Biochemist: The target is an FHA domain-containing protein from Verrucomicrobiota, possibly just one domain of it. What is the site like?

Structural biologist: It combines loops and strands, with hydrophobic side chains set among polar and charged ones.

Biochemist: Here is the target sequence: MAETSSHRRSEATVPTLIVAARRERDVRPHRLQQIEGAGAPRLIPLDREEFVMGRDEAANIRINSARASRRHALIRRHEEGFELLDNESRNGVLLNGLKVYSAVLRDGDVVQVADGVFVYHES

And the starting design, a helical minibinder of 66 residues: MDADERRWRARLEELARRAGEYLRIFGERLIEIYRAARSGEDADEMRAAIDRFFERTRELLERQAQ

In silico complex, binder last:
């Protein structure tokens, strides 16, 4: 379709990013890899018990989008990994394209909050 | 079209009918990326990652159905 000029950025496709992140997982075992949205690309280590995702400037993972609620979603420690929760958001939270209220995350899951798209990595 | 791509497209169609447009767009993107890279060094890892994505997505959809 359209060939956009994006040759200068280091942005990679989703499967390529997944492979690259797995090769680096020993440095940061649990992490979110933001691949789309304002602030992308970035790697966010999950080194706290809880992360607020949202538009609020105090959010741990800020989603700079009018479609994001202030405290839109939570990612918090659950057993050996993390769980994702919709925090009564207006527009919902997507996991692999599916609207969820809560889910225990698995390696490679794709989280979407408004315009932000994140790949969850563990181990 | 190779066998992996044919299999993934069939799974995507089935799942997207239940899950909607976001899954369809994302799944088509994954298959396209694999097709472009299938002769590369990372093809086996990419194939495995795409298989896991579809298996995981089916699991999530089934849990929502109950």
């Amino acid at each position: 379709m359209a060939e956009t000029s994006s040759h200068r950025r280091s942005e990679a496709t989703v499967p390529t990013l997944i492979v690259a992140a797995r090769r680096e997982r020993d440095v940061r075992p649990h992490r979110l890899q933001q691949i789309e949205g304002a602030g992308a690309p970035r790697l966010i280590p999950l080194d706290r018990e809880e992360f607020v995702m949202g538009r609020d400037e105090a959010a741990n993972i800020r989603i700079n989008s009018a479609r994001a609620s202030r405290r839109h979603a939570l990612i918090r420690r659950h057993e050996e990994g993390f769980e994702l929760l919709d925090n009564e958001s207006r527009n919902g939270v997507l996991l692999n394209g599916l609207k969820v209220y809560s889910a225990v995350l698995r390696d490679g899951d794709v989280v979407q909050v408004a315009d932000g798209v994140f790949v969850y990595h563990e181990s | 079209m190779d066998a992996d791509e044919r299999r993934w497209r069939a799974r995507l169609e089935e799942l997207a009918r239940r899950a909607g447009e976001y899954l369809r767009i994302f799944g088509e993107r994954l298959i396209e990326i694999y097709r472009a890279a299938r002769s590369g060094e990372d093809a086996d890892e990419m194939r495995a990652a795409i298989d896991r994505f579809f298996e995981r997505t089916r699991e999530l959809l089934e849990r929502q159905a109950q």

Structural biologist: The site includes the target's loop residues L94 to V100 and L105 to D107, plus strand residues such as E36, V104, D109 and V110. All structures and outcomes here are computed, and none has been measured.

Biochemist: Does the first round, L30N, push the binder's predicted affinity up or down?

Structural biologist: Far down. L30, in helix 2, only grazes the target's V14, yet the variant has no reliable pose. So light a contact explains little; perhaps a polar asparagine unsettles the binder's own packing.

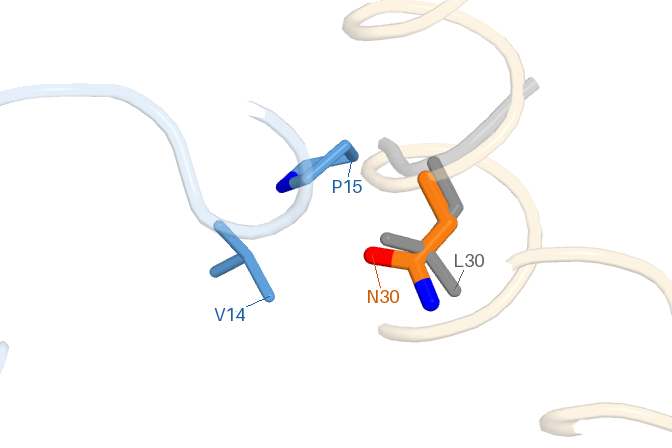
L30N near the target's V14 and P15, with the variant laid onto the earlier pose, the old side chain gray, the new one orange and target residues blue. In every panel, a dashed line is a polar contact in that particular model; the text counts only contacts that most of the models share.

Biochemist: After R56F, is the binder predicted to bind more or less avidly?

Structural biologist: Much less avidly, with no dependable placement. From helix 3, R56 forms a salt bridge with the target's D109 and a hydrogen bond to its V104 backbone, despite lying against the like-charged R106. Phenylalanine can make neither bond, which probably explains the loss.

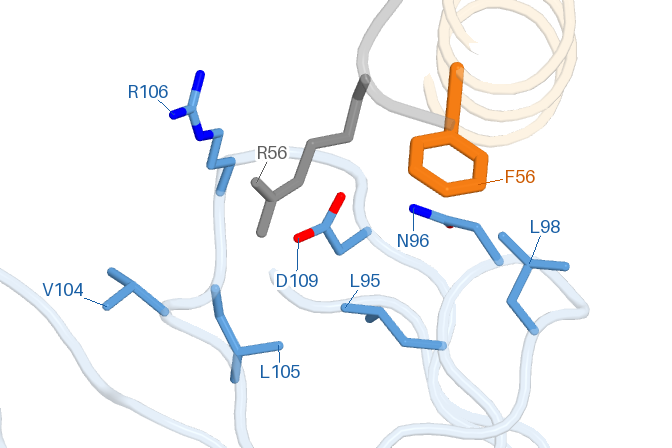
R56F with the target's V104, R106 and D109.

Biochemist: Should I expect A19I/F26H/F53Y to leave binding intact, or change it?

Structural biologist: Change it, much for the worse, as modelled. The binder's A19, in helix 1, rests on the target's L98, F26 in helix 2 on V14 and V110, and F53 in helix 3 on N96. The variant finds no convincing pose. Added bulk or polarity could be responsible, but I cannot separate the changes.

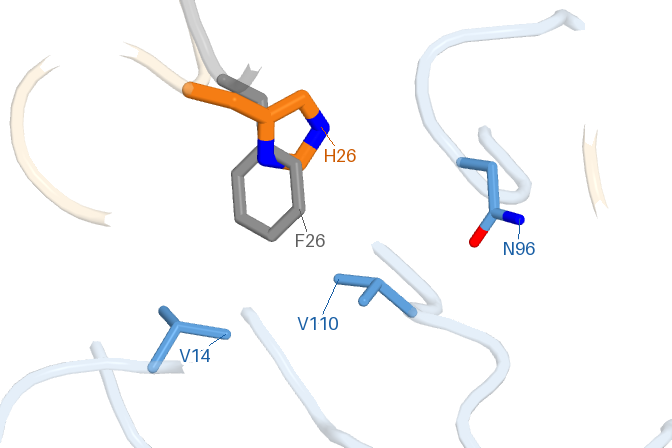
F26H laid onto the earlier pose, with the target's V14, N96 and V110.

Biochemist: Does F26V/E45V/L61N improve the predicted affinity?

Structural biologist: No, it drops steeply, and the docking becomes uncertain. Valine shortens F26's reach toward the target's V14 and V110. In helix 3, E45 only brushes the target's V19 and R23, while L61 packs against its L98. Losing hydrophobic contact is a plausible cause, though no single change is isolated.

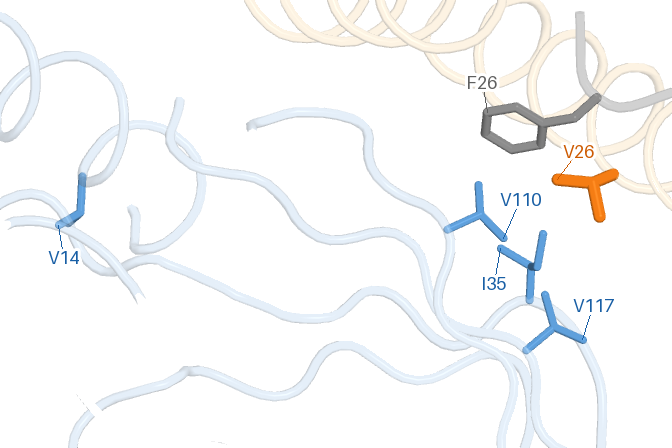
F26V with the target's V14 and V110.

Biochemist: Does A19G/Y22L/F26Q damage the modelled interface?

Structural biologist: No, it likely benefits binding, and all three changes enter the current lead. G19 now scarcely meets the target's L98. L22, in helix 2, keeps the tyrosine's contact with L94 and adds G97. Q26 gives up V14, keeps V110, reaches N96 and hydrogen-bonds to Q112. The binder's L23 also gains contact with L98, and its F53 with V110. Smaller side chains may let the helices settle closer, but the credit belongs to the set.

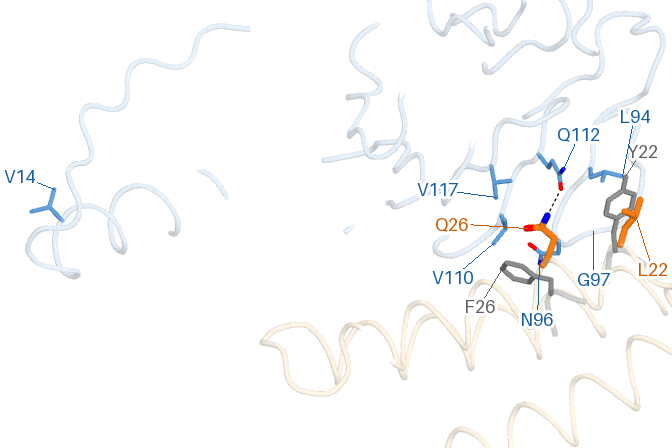
F26Q and Y22L with the target's L94, N96, G97, V110 and Q112.

Biochemist: Against that lead, does L23Y move predicted affinity up or down?

Structural biologist: Sharply down. L23, in helix 2, makes a leucine-to-leucine contact with the target's L98, and with tyrosine no trustworthy pose emerges. I infer that the long, hydroxyl-tipped ring fits that spot poorly.

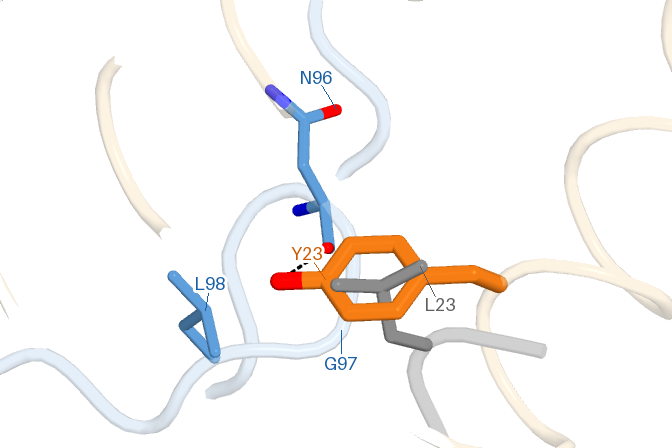
L23Y with the target's N96, G97 and L98.

Biochemist: With T57N, is modelled binding more or less avid?

Structural biologist: Far less. T57, in helix 3, both touches and hydrogen-bonds to the target's N96. Asparagine can hydrogen-bond too, yet the complex is no longer well defined, suggesting that threonine's shape and hydroxyl position matter.

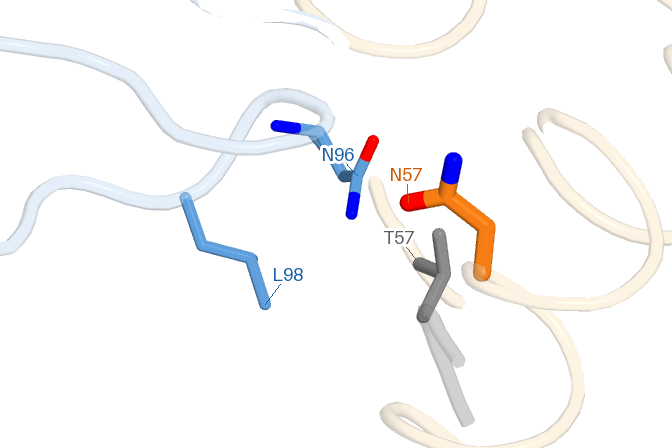
T57N with the target's N96 and L98.

Biochemist: Would you expect R29T/L60R/Q64M to preserve binding or alter it?

Structural biologist: Alter it, with a large predicted loss and no settled pose. R29, in helix 2, forms a salt bridge with the target's E36. In helix 3, L60 lies against the target's L95 and Q64 hydrogen-bonds to its K99 backbone. The changes remove both polar partners and put a charge beside a leucine; any of these might be costly.

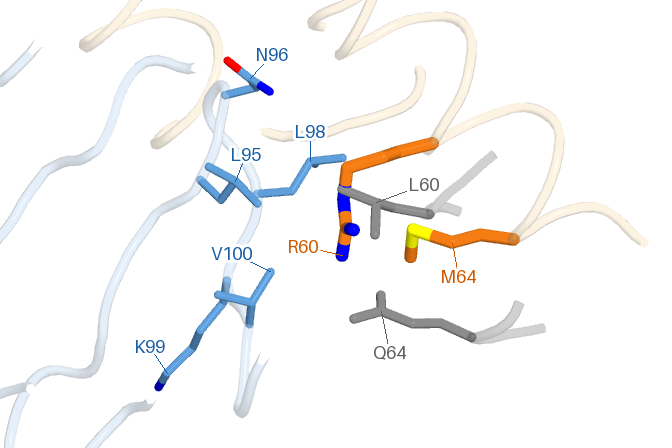
L60R and Q64M with the target's L95, L98 and K99.

Biochemist: Can you tell me whether G19S improves computed affinity?

Structural biologist: No, it falls a long way, and the binder's position becomes doubtful. G19 has only a faint contact with the target's L98, which doesn't explain this. There may be little room here in the current lead, although the starting design accommodates alanine.

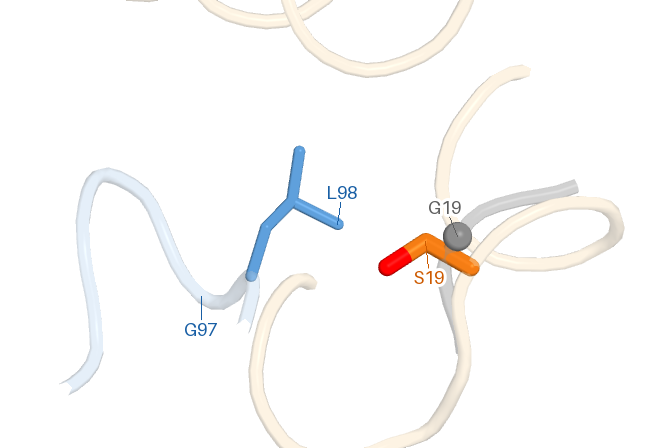
G19S with the target's G97 and L98.

Biochemist: Does R56T harm the predicted interface?

Structural biologist: Yes, binding likely suffers badly, with no credible pose. Threonine is polar, but uncharged and probably too short to replace arginine's bonds to the target's D109 and V104. Together with R56F, this suggests a need for both reach and positive charge.

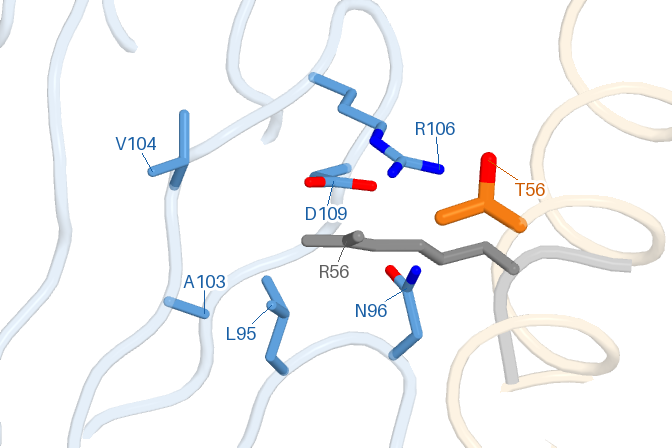
R56T with the target's V104, R106 and D109.

Biochemist: Which way does L23N push the predicted affinity?

Structural biologist: Well down, leaving the pose unresolved. Asparagine is near leucine in size but offers a polar amide to the target's L98. Taken with L23Y, that points to a side chain both nonpolar and moderate in size.

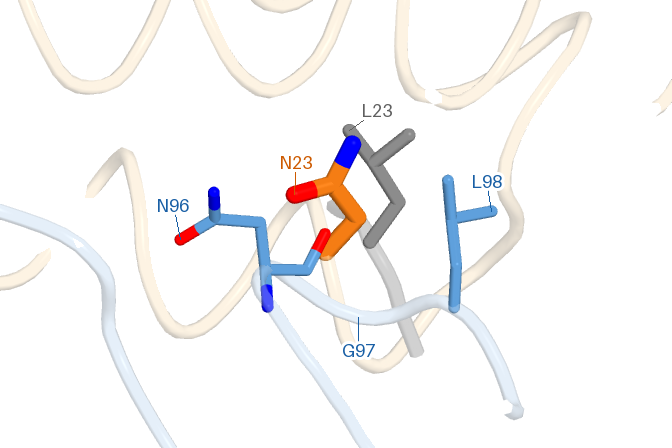
L23N with the target's N96, G97 and L98.

Biochemist: After Q64V, is binding predicted to be tighter or looser?

Structural biologist: Much looser, with no reliable arrangement of the two chains. Valine's side chain cannot make Q64's hydrogen bond to the target's K99 backbone. That bond may secure the end of helix 3, and the methionine tried earlier cannot replace it either.

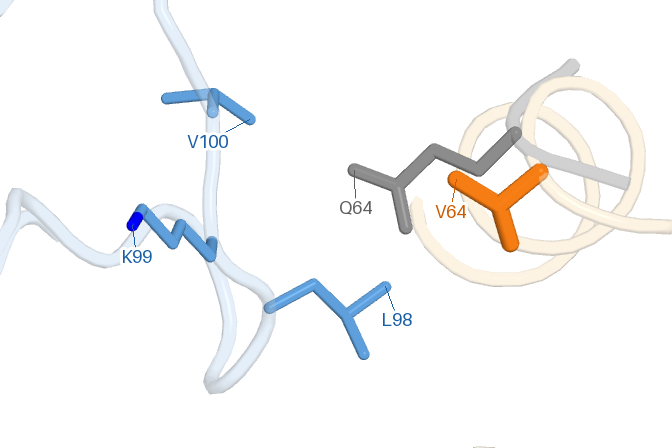
Q64V with the target's L98, K99 and V100.

Biochemist: Should I expect binding to stay as it is with G19Y/R29N/L61I?

Structural biologist: No, it is predicted to worsen greatly, and the docking is unclear. Tyrosine adds a ring near the target's L98, asparagine removes the charge paired with its E36, and isoleucine reshapes another contact with L98. The effects cannot be told apart.

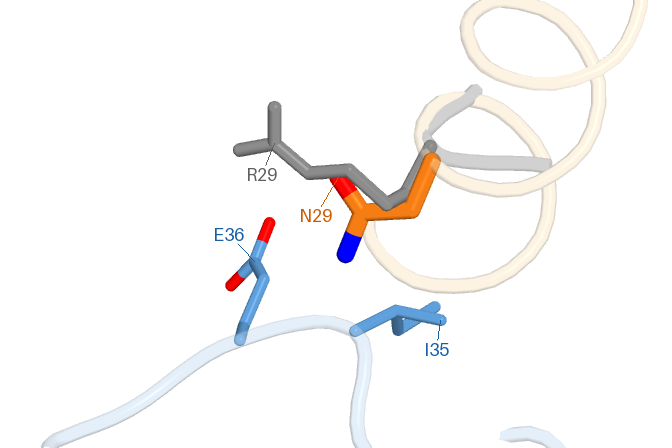
R29N laid onto the earlier pose, with the target's I35 and E36.

Biochemist: Does L30I improve the modelled affinity?

Structural biologist: Yes, it improves, and I30 joins the current lead. L30 packs against the target's V110 by this stage, whereas I30 only skims it, so the contacts don't explain the gain. Given L30N, I suspect this position needs a hydrophobic residue for the binder's own packing.

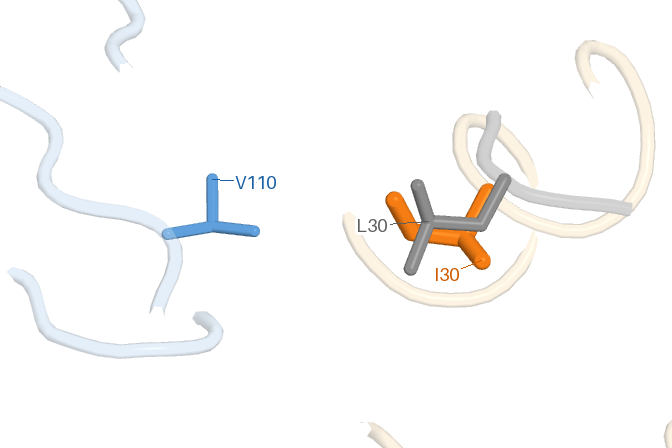
L30I with the target's V110, the old binder laid onto the new pose.

Biochemist: Does Q26F, restoring the starting residue, damage the predicted interface?

Structural biologist: Yes, binding likely suffers heavily. F26 keeps glutamine's contacts with the target's N96 and V110 and adds G97. However, the binder's T57 and L60 lose their packing against N96, while L60 gains L98. The ring may displace helix 3 from N96. This favors glutamine in the current lead, though phenylalanine does dock in the starting design.

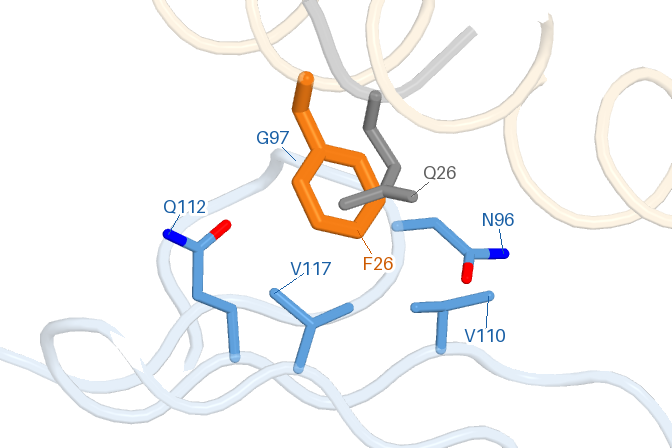
Q26F with the target's N96, G97 and V110.

Biochemist: Does R63E push predicted affinity up or down?

Structural biologist: Up, and the change is kept. Neither arginine nor glutamate at this helix 3 position makes a lasting target contact, so there is no direct explanation. Reversing the charge might suit a site containing K99 and R106, but that is conjecture.

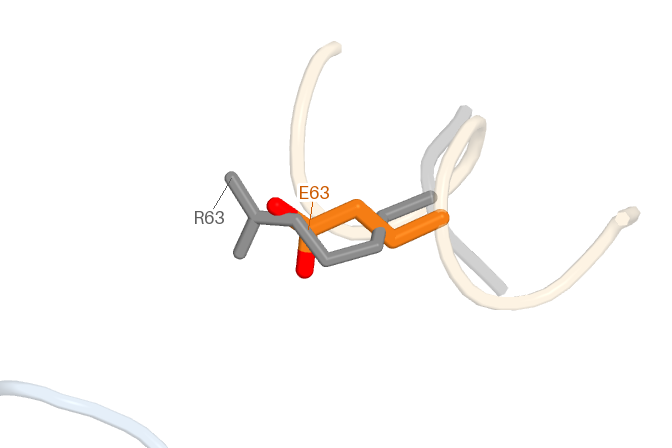
R63E, with no target residue close enough to be drawn.

Biochemist: Which design is best overall?

Structural biologist: The one carrying A19G/Y22L/F26Q/L30I/R63E. It is predicted to bind far better than the start, with a confidently modelled interface.

Its sequence is: MDADERRWRARLEELARRGGELLRIQGERIIEIYRAARSGEDADEMRAAIDRFFERTRELLEEQAQ

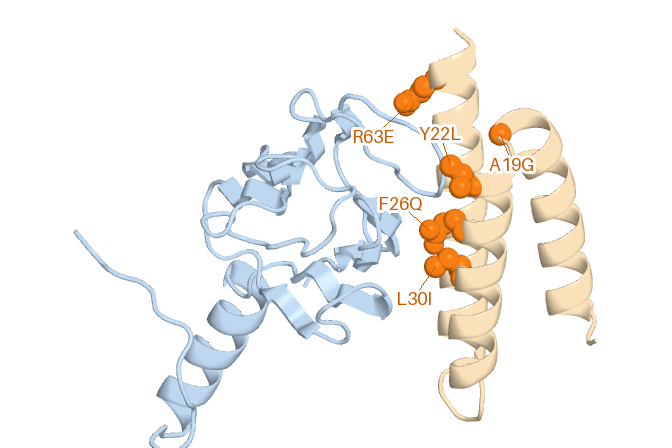
The whole final complex, with the target pale blue, the binder pale orange and side chains that differ from the start as orange spheres.

Biochemist: So what does this target want from a binder?

Structural biologist: The predictions favor hydrophobic cover for the target's loop leucines: the binder's L22 on L94, L60 on L95, and L23 and L61 on L98. The target's N96 is surrounded by the binder's Q26, F53, L60 and hydrogen-bonding T57, with Q26 and F53 also covering V110.

Around these, they favor long polar side chains: the binder's R56 for D109 and the V104 backbone, Q64 for the K99 backbone, R29 for E36, and E59 for R106. Single changes support L23, Q26, R56, T57 and Q64, while the case for the others rests on contacts or combined changes. With little or no target contact, G19, I30 and E63 are also preferred.

In this design, the predictions argue against rings at binder positions 23 and 26, asparagine at 23, 30 or 57, even a serine at 19, and giving up the polar bonds at 56 and 64.